# Side-chain swaps in a minibinder against a bacterial HTH araC/xylS-type domain-containing protein

The target was a bacterial HTH araC/xylS-type domain-containing protein.

Target sequence: MEKRDRKYRRFYCEKFKRMKIEGIKRIIKSNECYCFSLPCICEKAGIKYNTMRIWFKGFEKESLKDFYQGCRLKYSIELLRNKDYKISSIAYEVGFKNEEHFIRWFKKKTSETPDKFSYIKIGHGKYL

Starting minibinder sequence: MKKTEEELREIFKERVPEGTESEMEIFLETAKFAKKYPDKEPYDFLVLILKNFFPNKDKKFIKEFVEEILKNIQ

All structures and effects on binding were computed rather than measured, and reflect how a structure prediction model judged the interface.

## Helices 2 and 3 along the target's Tyr8 to Met19 stretch

The starting design served as the initial reference. The first candidate carried p.Phe45Leu in binder helix 3, where the phenylalanine rested against target Tyr12, Lys15 and Phe16. Predicted affinity fell sharply. The candidate could not be placed on the target with confidence, so its contacts were unknown. Leucine is hydrophobic but smaller and not flat, which suggested that this patch favored a ring lying among the target's aromatic side chains.

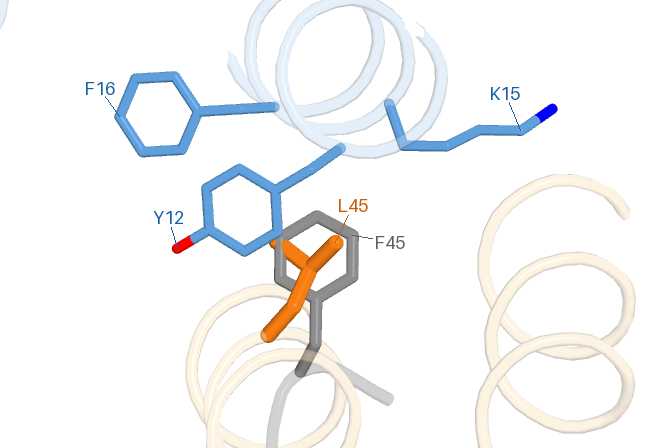
Close-up of p.Phe45Leu, with the old side chain in gray, the new one in orange, and target Tyr12, Lys15 and Phe16 in blue. These views use one predicted model apiece and draw its polar contacts as dashes; the text follows the consensus of the predictions, so the two can differ.

In binder helix 2, p.Phe33Tyr added a hydroxyl to a ring that nestled against target Tyr8, Phe11 and Tyr12. This candidate ranked far lower than the reference, and no reliable binding mode emerged. The hydroxyl may have been too bulky for the aromatic cluster, or costly to bury without a hydrogen-bonding partner.

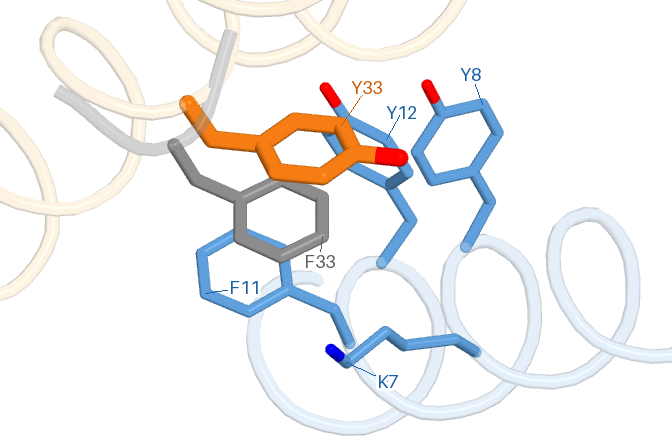
The p.Phe33Tyr candidate overlaid on the reference pose, with target Lys7, Tyr8, Phe11 and Tyr12.

The swap p.Asn52Gly removed a side chain of binder helix 3 that leaned on target Met19. The result was expected to be a much weaker binder, and its position on the target was uncertain. Glycine offers no side chain to cover the methionine and tends to destabilize helices, so either effect could have contributed.

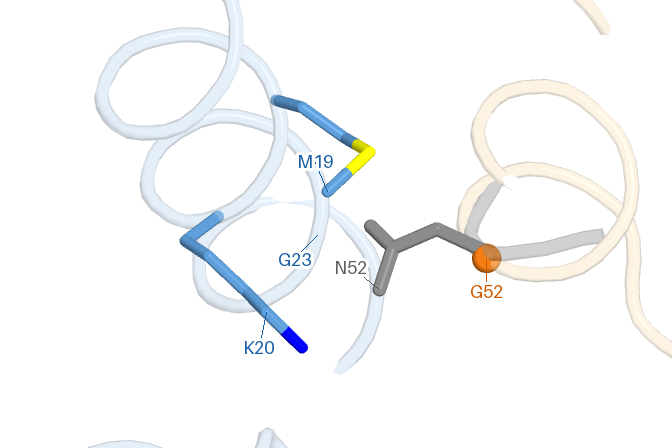
The p.Asn52Gly candidate superposed on the reference pose, beside target Met19, Lys20 and Gly23.

Binder Ile49, one turn earlier in the same helix, also touched target Met19, and p.Ile49Tyr exchanged it for a larger, aromatic residue. Predicted affinity decreased greatly. No trustworthy complex was obtained, but a plausible reading was that the long, polar-tipped ring did not fit the space occupied by the compact isoleucine.

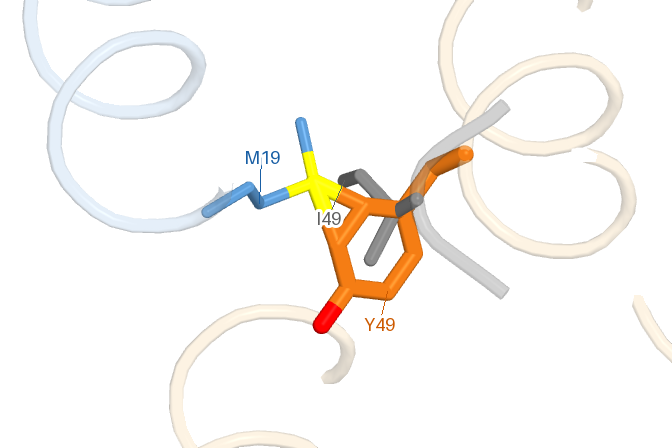
The p.Ile49Tyr swap next to target Met19.

With p.Phe33Leu, an aliphatic side chain replaced the binder ring that met target Tyr8, Phe11 and Tyr12. The candidate was predicted to bind much more weakly and lacked a dependable docked arrangement. Taken with the tyrosine result, this pointed to a site suited to an unsubstituted aromatic ring, where neither hydrophobicity nor aromaticity alone was enough.

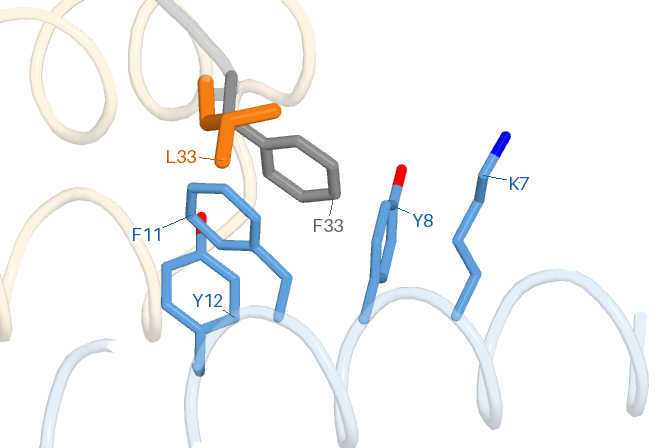
The p.Phe33Leu candidate laid over the reference pose, with target Lys7, Tyr8, Phe11 and Tyr12.

The candidate p.Phe45Ile placed a β-branched residue where binder Phe45 contacted target Tyr12, Lys15 and Phe16. It ranked far lower than the reference, and the modelled complex was too uncertain to interpret. Like leucine, isoleucine probably could not reproduce the reach and broad face of the phenyl ring. The starting design remained the reference.

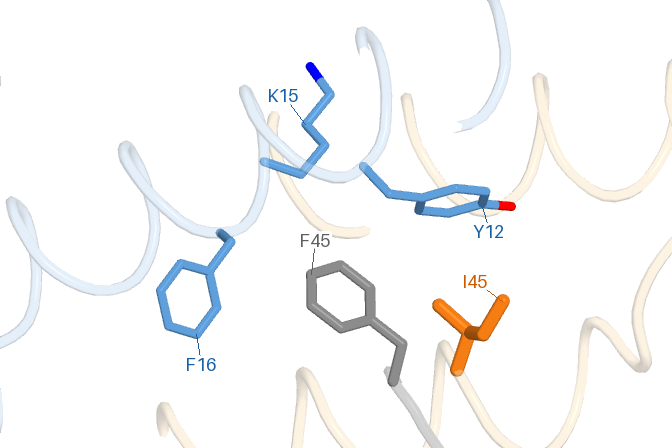
The p.Phe45Ile swap among target Tyr12, Lys15 and Phe16.

## The middle and ends of helix 3

The swap p.Phe53Leu altered the C-terminal end of binder helix 3, where the phenylalanine lay against target Met19 and Glu22 and its backbone hydrogen-bonded to target Arg26. Predicted affinity decreased, and the swap was not kept. Leucine preserved these contacts. Elsewhere, binder Glu23 came to rest on target Glu22, and the salt bridge from binder Lys40 to target Asp5 disappeared. The smaller side chain may have covered the same surface less fully, although the distant salt bridge could also have mattered.

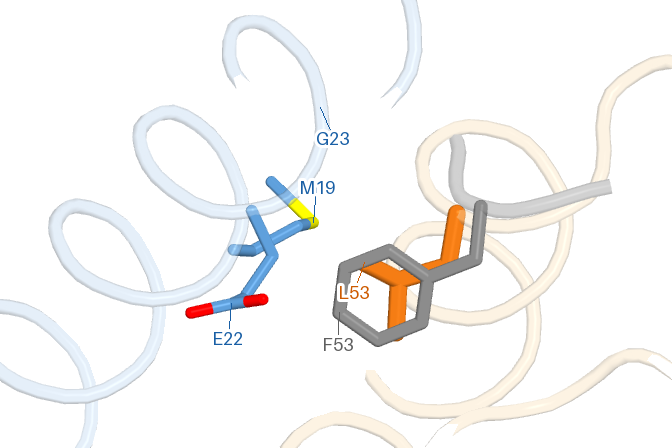
The p.Phe53Leu swap with target Met19, Glu22 and Gly23.

In the middle of that helix, p.Leu48Met lengthened a binder side chain that touched target Met19. Predicted affinity was essentially unchanged, so the reference kept its leucine. The methionine reached target Phe16 as well as Met19, and binder Thr30 picked up a contact with target Tyr12. The added contacts brought no evident benefit, perhaps because ordering a flexible methionine offset them.

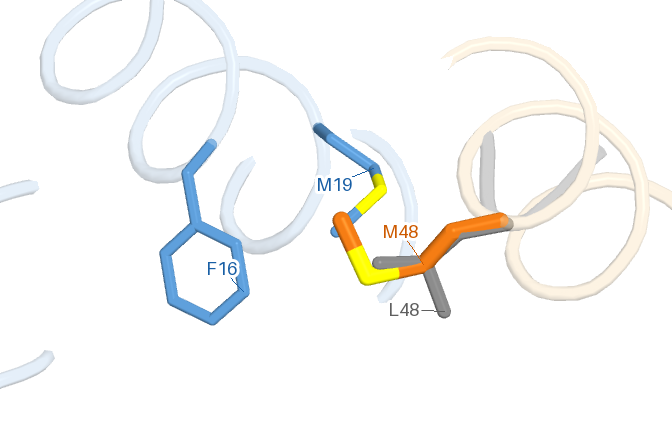
The p.Leu48Met swap beside target Phe16 and Met19.

Near the N-terminal end of binder helix 3, p.Pro42Ala replaced a proline that only grazed target Tyr12. Predicted affinity rose, and this candidate became the reference. The alanine made just glancing contact with target Tyr8 and Tyr12. Meanwhile, the hydrogen bond from binder Tyr37 to target Lys7 was lost, as were the salt bridges from binder Asp39 and Lys40 to target Arg4 and Asp5, respectively. The contacts therefore did not explain the gain. Possibly a small residue free of proline's backbone constraints let the helix settle more comfortably against the target.

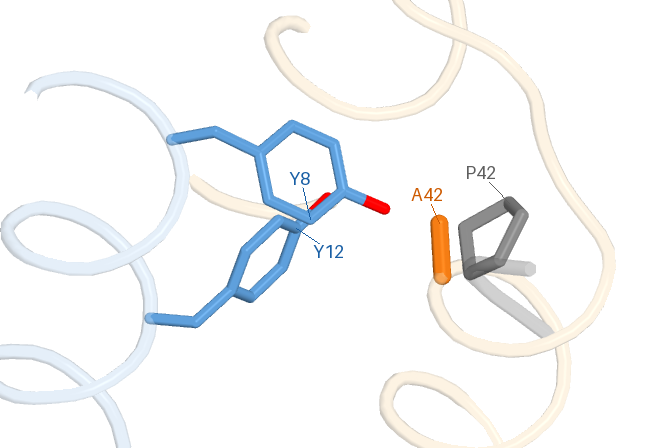
The p.Pro42Ala swap near target Tyr8 and Tyr12.

## Positions facing the target's Lys15 to Arg26 stretch

On the reference now carrying Ala42, p.Glu29Trp put a large aromatic residue in binder helix 2, where the glutamate formed salt bridges with target Lys15 and Arg18. The candidate was expected to be a far weaker binder and had no well-defined placement. Loss of the negative charge opposite these basic residues was a likely cause, with the bulk of the indole a possible further burden.

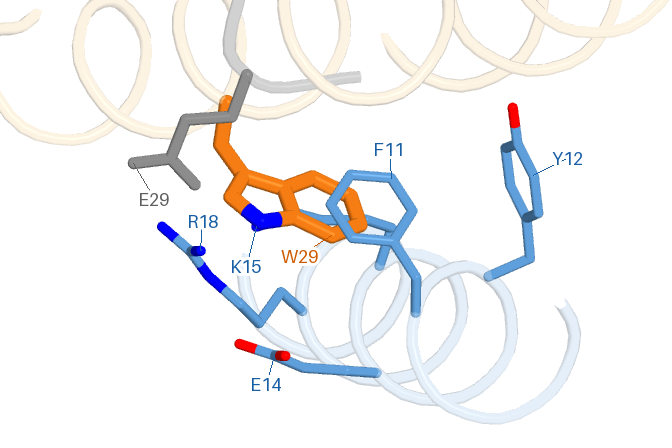
The p.Glu29Trp candidate overlaid on the reference pose, with target Phe11, Tyr12, Glu14, Lys15 and Arg18.

The swap p.Glu29Gln exchanged the same partner of target Lys15 and Arg18 for a neutral amide of nearly identical size. Predicted affinity fell steeply, again without a credible complex. Because glutamine retains the approximate shape of glutamate and can still form hydrogen bonds, this result implicated the charge itself. Binder Glu29 was retained.

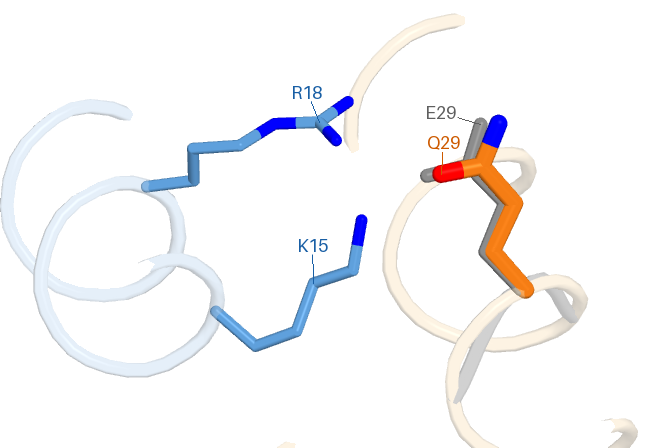
The p.Glu29Gln candidate superposed on the reference pose, facing target Lys15 and Arg18.

The candidate p.Phe53Trp enlarged the ring in binder helix 3 that lay on target Met19 and Glu22. It was predicted to bind more tightly and became the reference, which now carried p.Pro42Ala + p.Phe53Trp. Tryptophan kept that packing and added a hydrogen bond to the backbone of target Met19. Nearby, binder Ser22 went from simply touching target Glu22 to hydrogen-bonding with it, and binder Glu23 settled against the same residue. The candidate also gained a backbone hydrogen bond from binder Glu18 to target Arg26, as seen earlier in the starting design.

The ranking at position 53 thus ran from leucine up through phenylalanine to tryptophan. A broader ring probably covered this surface better, and the indole NH offered a hydrogen-bond donor that the other side chains lacked.

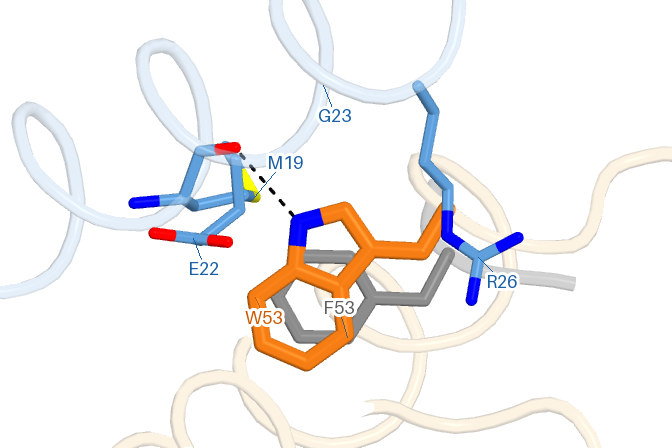
The p.Phe53Trp swap with target Met19, Glu22, Gly23 and Arg26.

In the binder loop preceding helix 2, p.Glu18Leu replaced the glutamate whose backbone hydrogen-bonded to target Arg26. This candidate ranked far lower than the reference and could not be positioned reliably. A backbone bond alone did not explain the result, since leucine has the same main-chain groups. The acidic side chain may have helped to shape the loop or to attract the positively charged target from a distance.

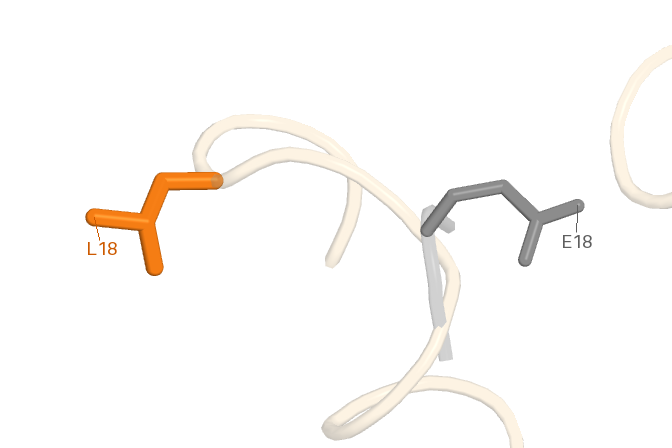
The p.Glu18Leu candidate laid over the reference pose, with no target residue near enough to be drawn.

The swap p.Ile26Gln introduced a polar side chain in binder helix 2, where isoleucine sat against target Arg18 and Glu22. A large decrease in predicted affinity followed. Glutamine still touched target Arg18 but no longer met Glu22, while binder Glu29 lost its salt bridge to target Arg18 and gained packing against target Lys15. Isoleucine probably suited the site because it could lie on the nonpolar stems of these charged residues, and it may also have held Arg18 in place for the salt bridge.

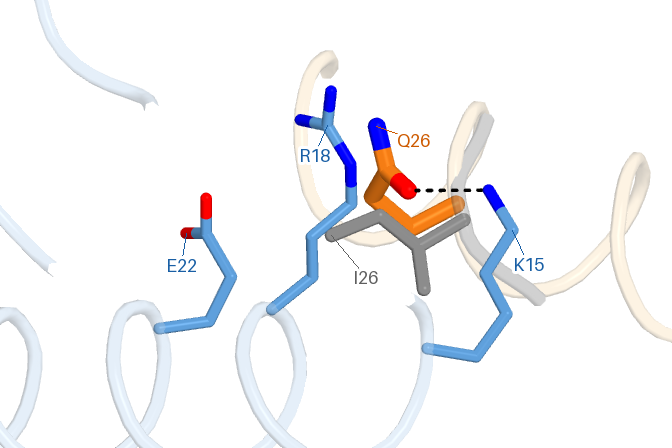
The p.Ile26Gln swap with target Lys15, Arg18 and Glu22.

## Helix 3 opposite the target's Tyr12

The candidate p.Ala42Gln lengthened the binder residue that brushed target Tyr8 and Tyr12. It was predicted to bind far more weakly, and no convincing binding mode was found. With alanine ranking above both proline and glutamine, the position appeared to favor a small side chain. Its light contact with the target did not necessarily mean there was room for a longer, polar one.

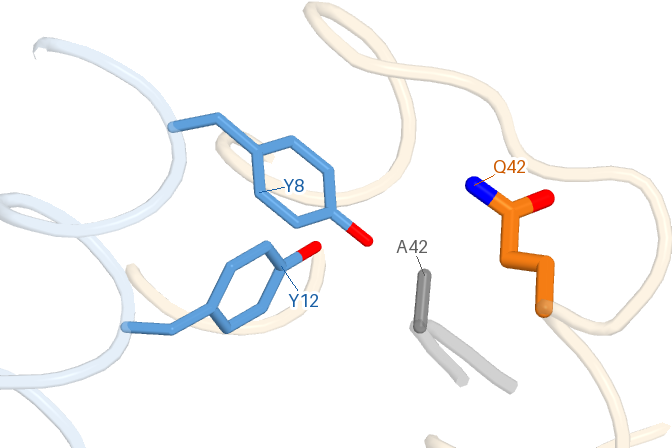
The p.Ala42Gln candidate overlaid on the reference pose, near target Tyr8 and Tyr12.

With p.Phe45Lys, a flexible, positively charged chain replaced the binder ring that in this reference contacted target Tyr12, Lys15, Phe16 and Met19. Predicted affinity fell by a wide margin, and the reference was unchanged. The new contacts could not be assigned with confidence. Like leucine and isoleucine, lysine presumably forfeited the ring's packing, and it would also have brought a charge into a largely nonpolar patch beside target Lys15.

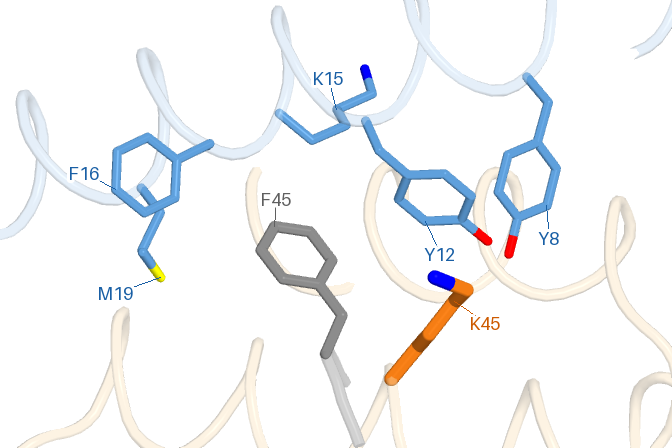
The p.Phe45Lys candidate superposed on the reference pose, with target Tyr8, Tyr12, Lys15, Phe16 and Met19.

## The interface as a whole

The best design overall was p.Pro42Ala + p.Phe53Trp. It ranked far higher than the starting design, and its interface was predicted with confidence.

Final minibinder sequence: MKKTEEELREIFKERVPEGTESEMEIFLETAKFAKKYPDKEAYDFLVLILKNWFPNKDKKFIKEFVEEILKNIQ

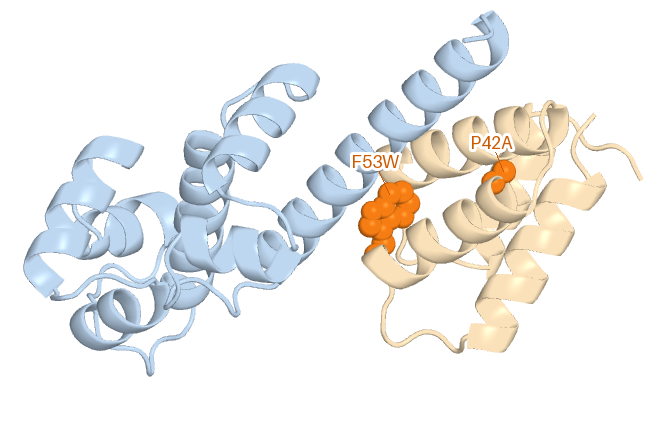
The whole final complex, with the target in pale blue, the binder in pale orange and the side chains of p.Pro42Ala + p.Phe53Trp as orange spheres.

On this helical face of the target, the predictions favored a closely fitted aromatic core. Binder Phe33 met target Tyr8, Phe11 and Tyr12, while binder Phe45 met target Tyr12, Lys15, Phe16 and Met19, and phenylalanine far outranked every alternative tried at either position. Target Met19 was further surrounded by binder Leu48, Ile49, Asn52 and Trp53. Here the predictions accepted leucine or methionine at 48, and preferred the compact isoleucine at 49, a retained side chain at 52 and a large ring able to donate a hydrogen bond at 53. A small alanine was favored at binder position 42.

Around that core, the predictions favored a negative charge at binder position 29, opposite target Lys15 and Arg18, and a nonpolar side chain at binder position 26, against target Arg18 and Glu22. They also preferred glutamate to leucine at binder position 18, in the loop by target Arg26.

The changes they disfavored in the binder were aliphatic replacements for the rings at 33, 45 and 53, added polarity or charge at 26, 33 and 45, larger polar-tipped side chains at 42 and 49, glycine at 52, and removal of the acidic side chains at 18 and 29.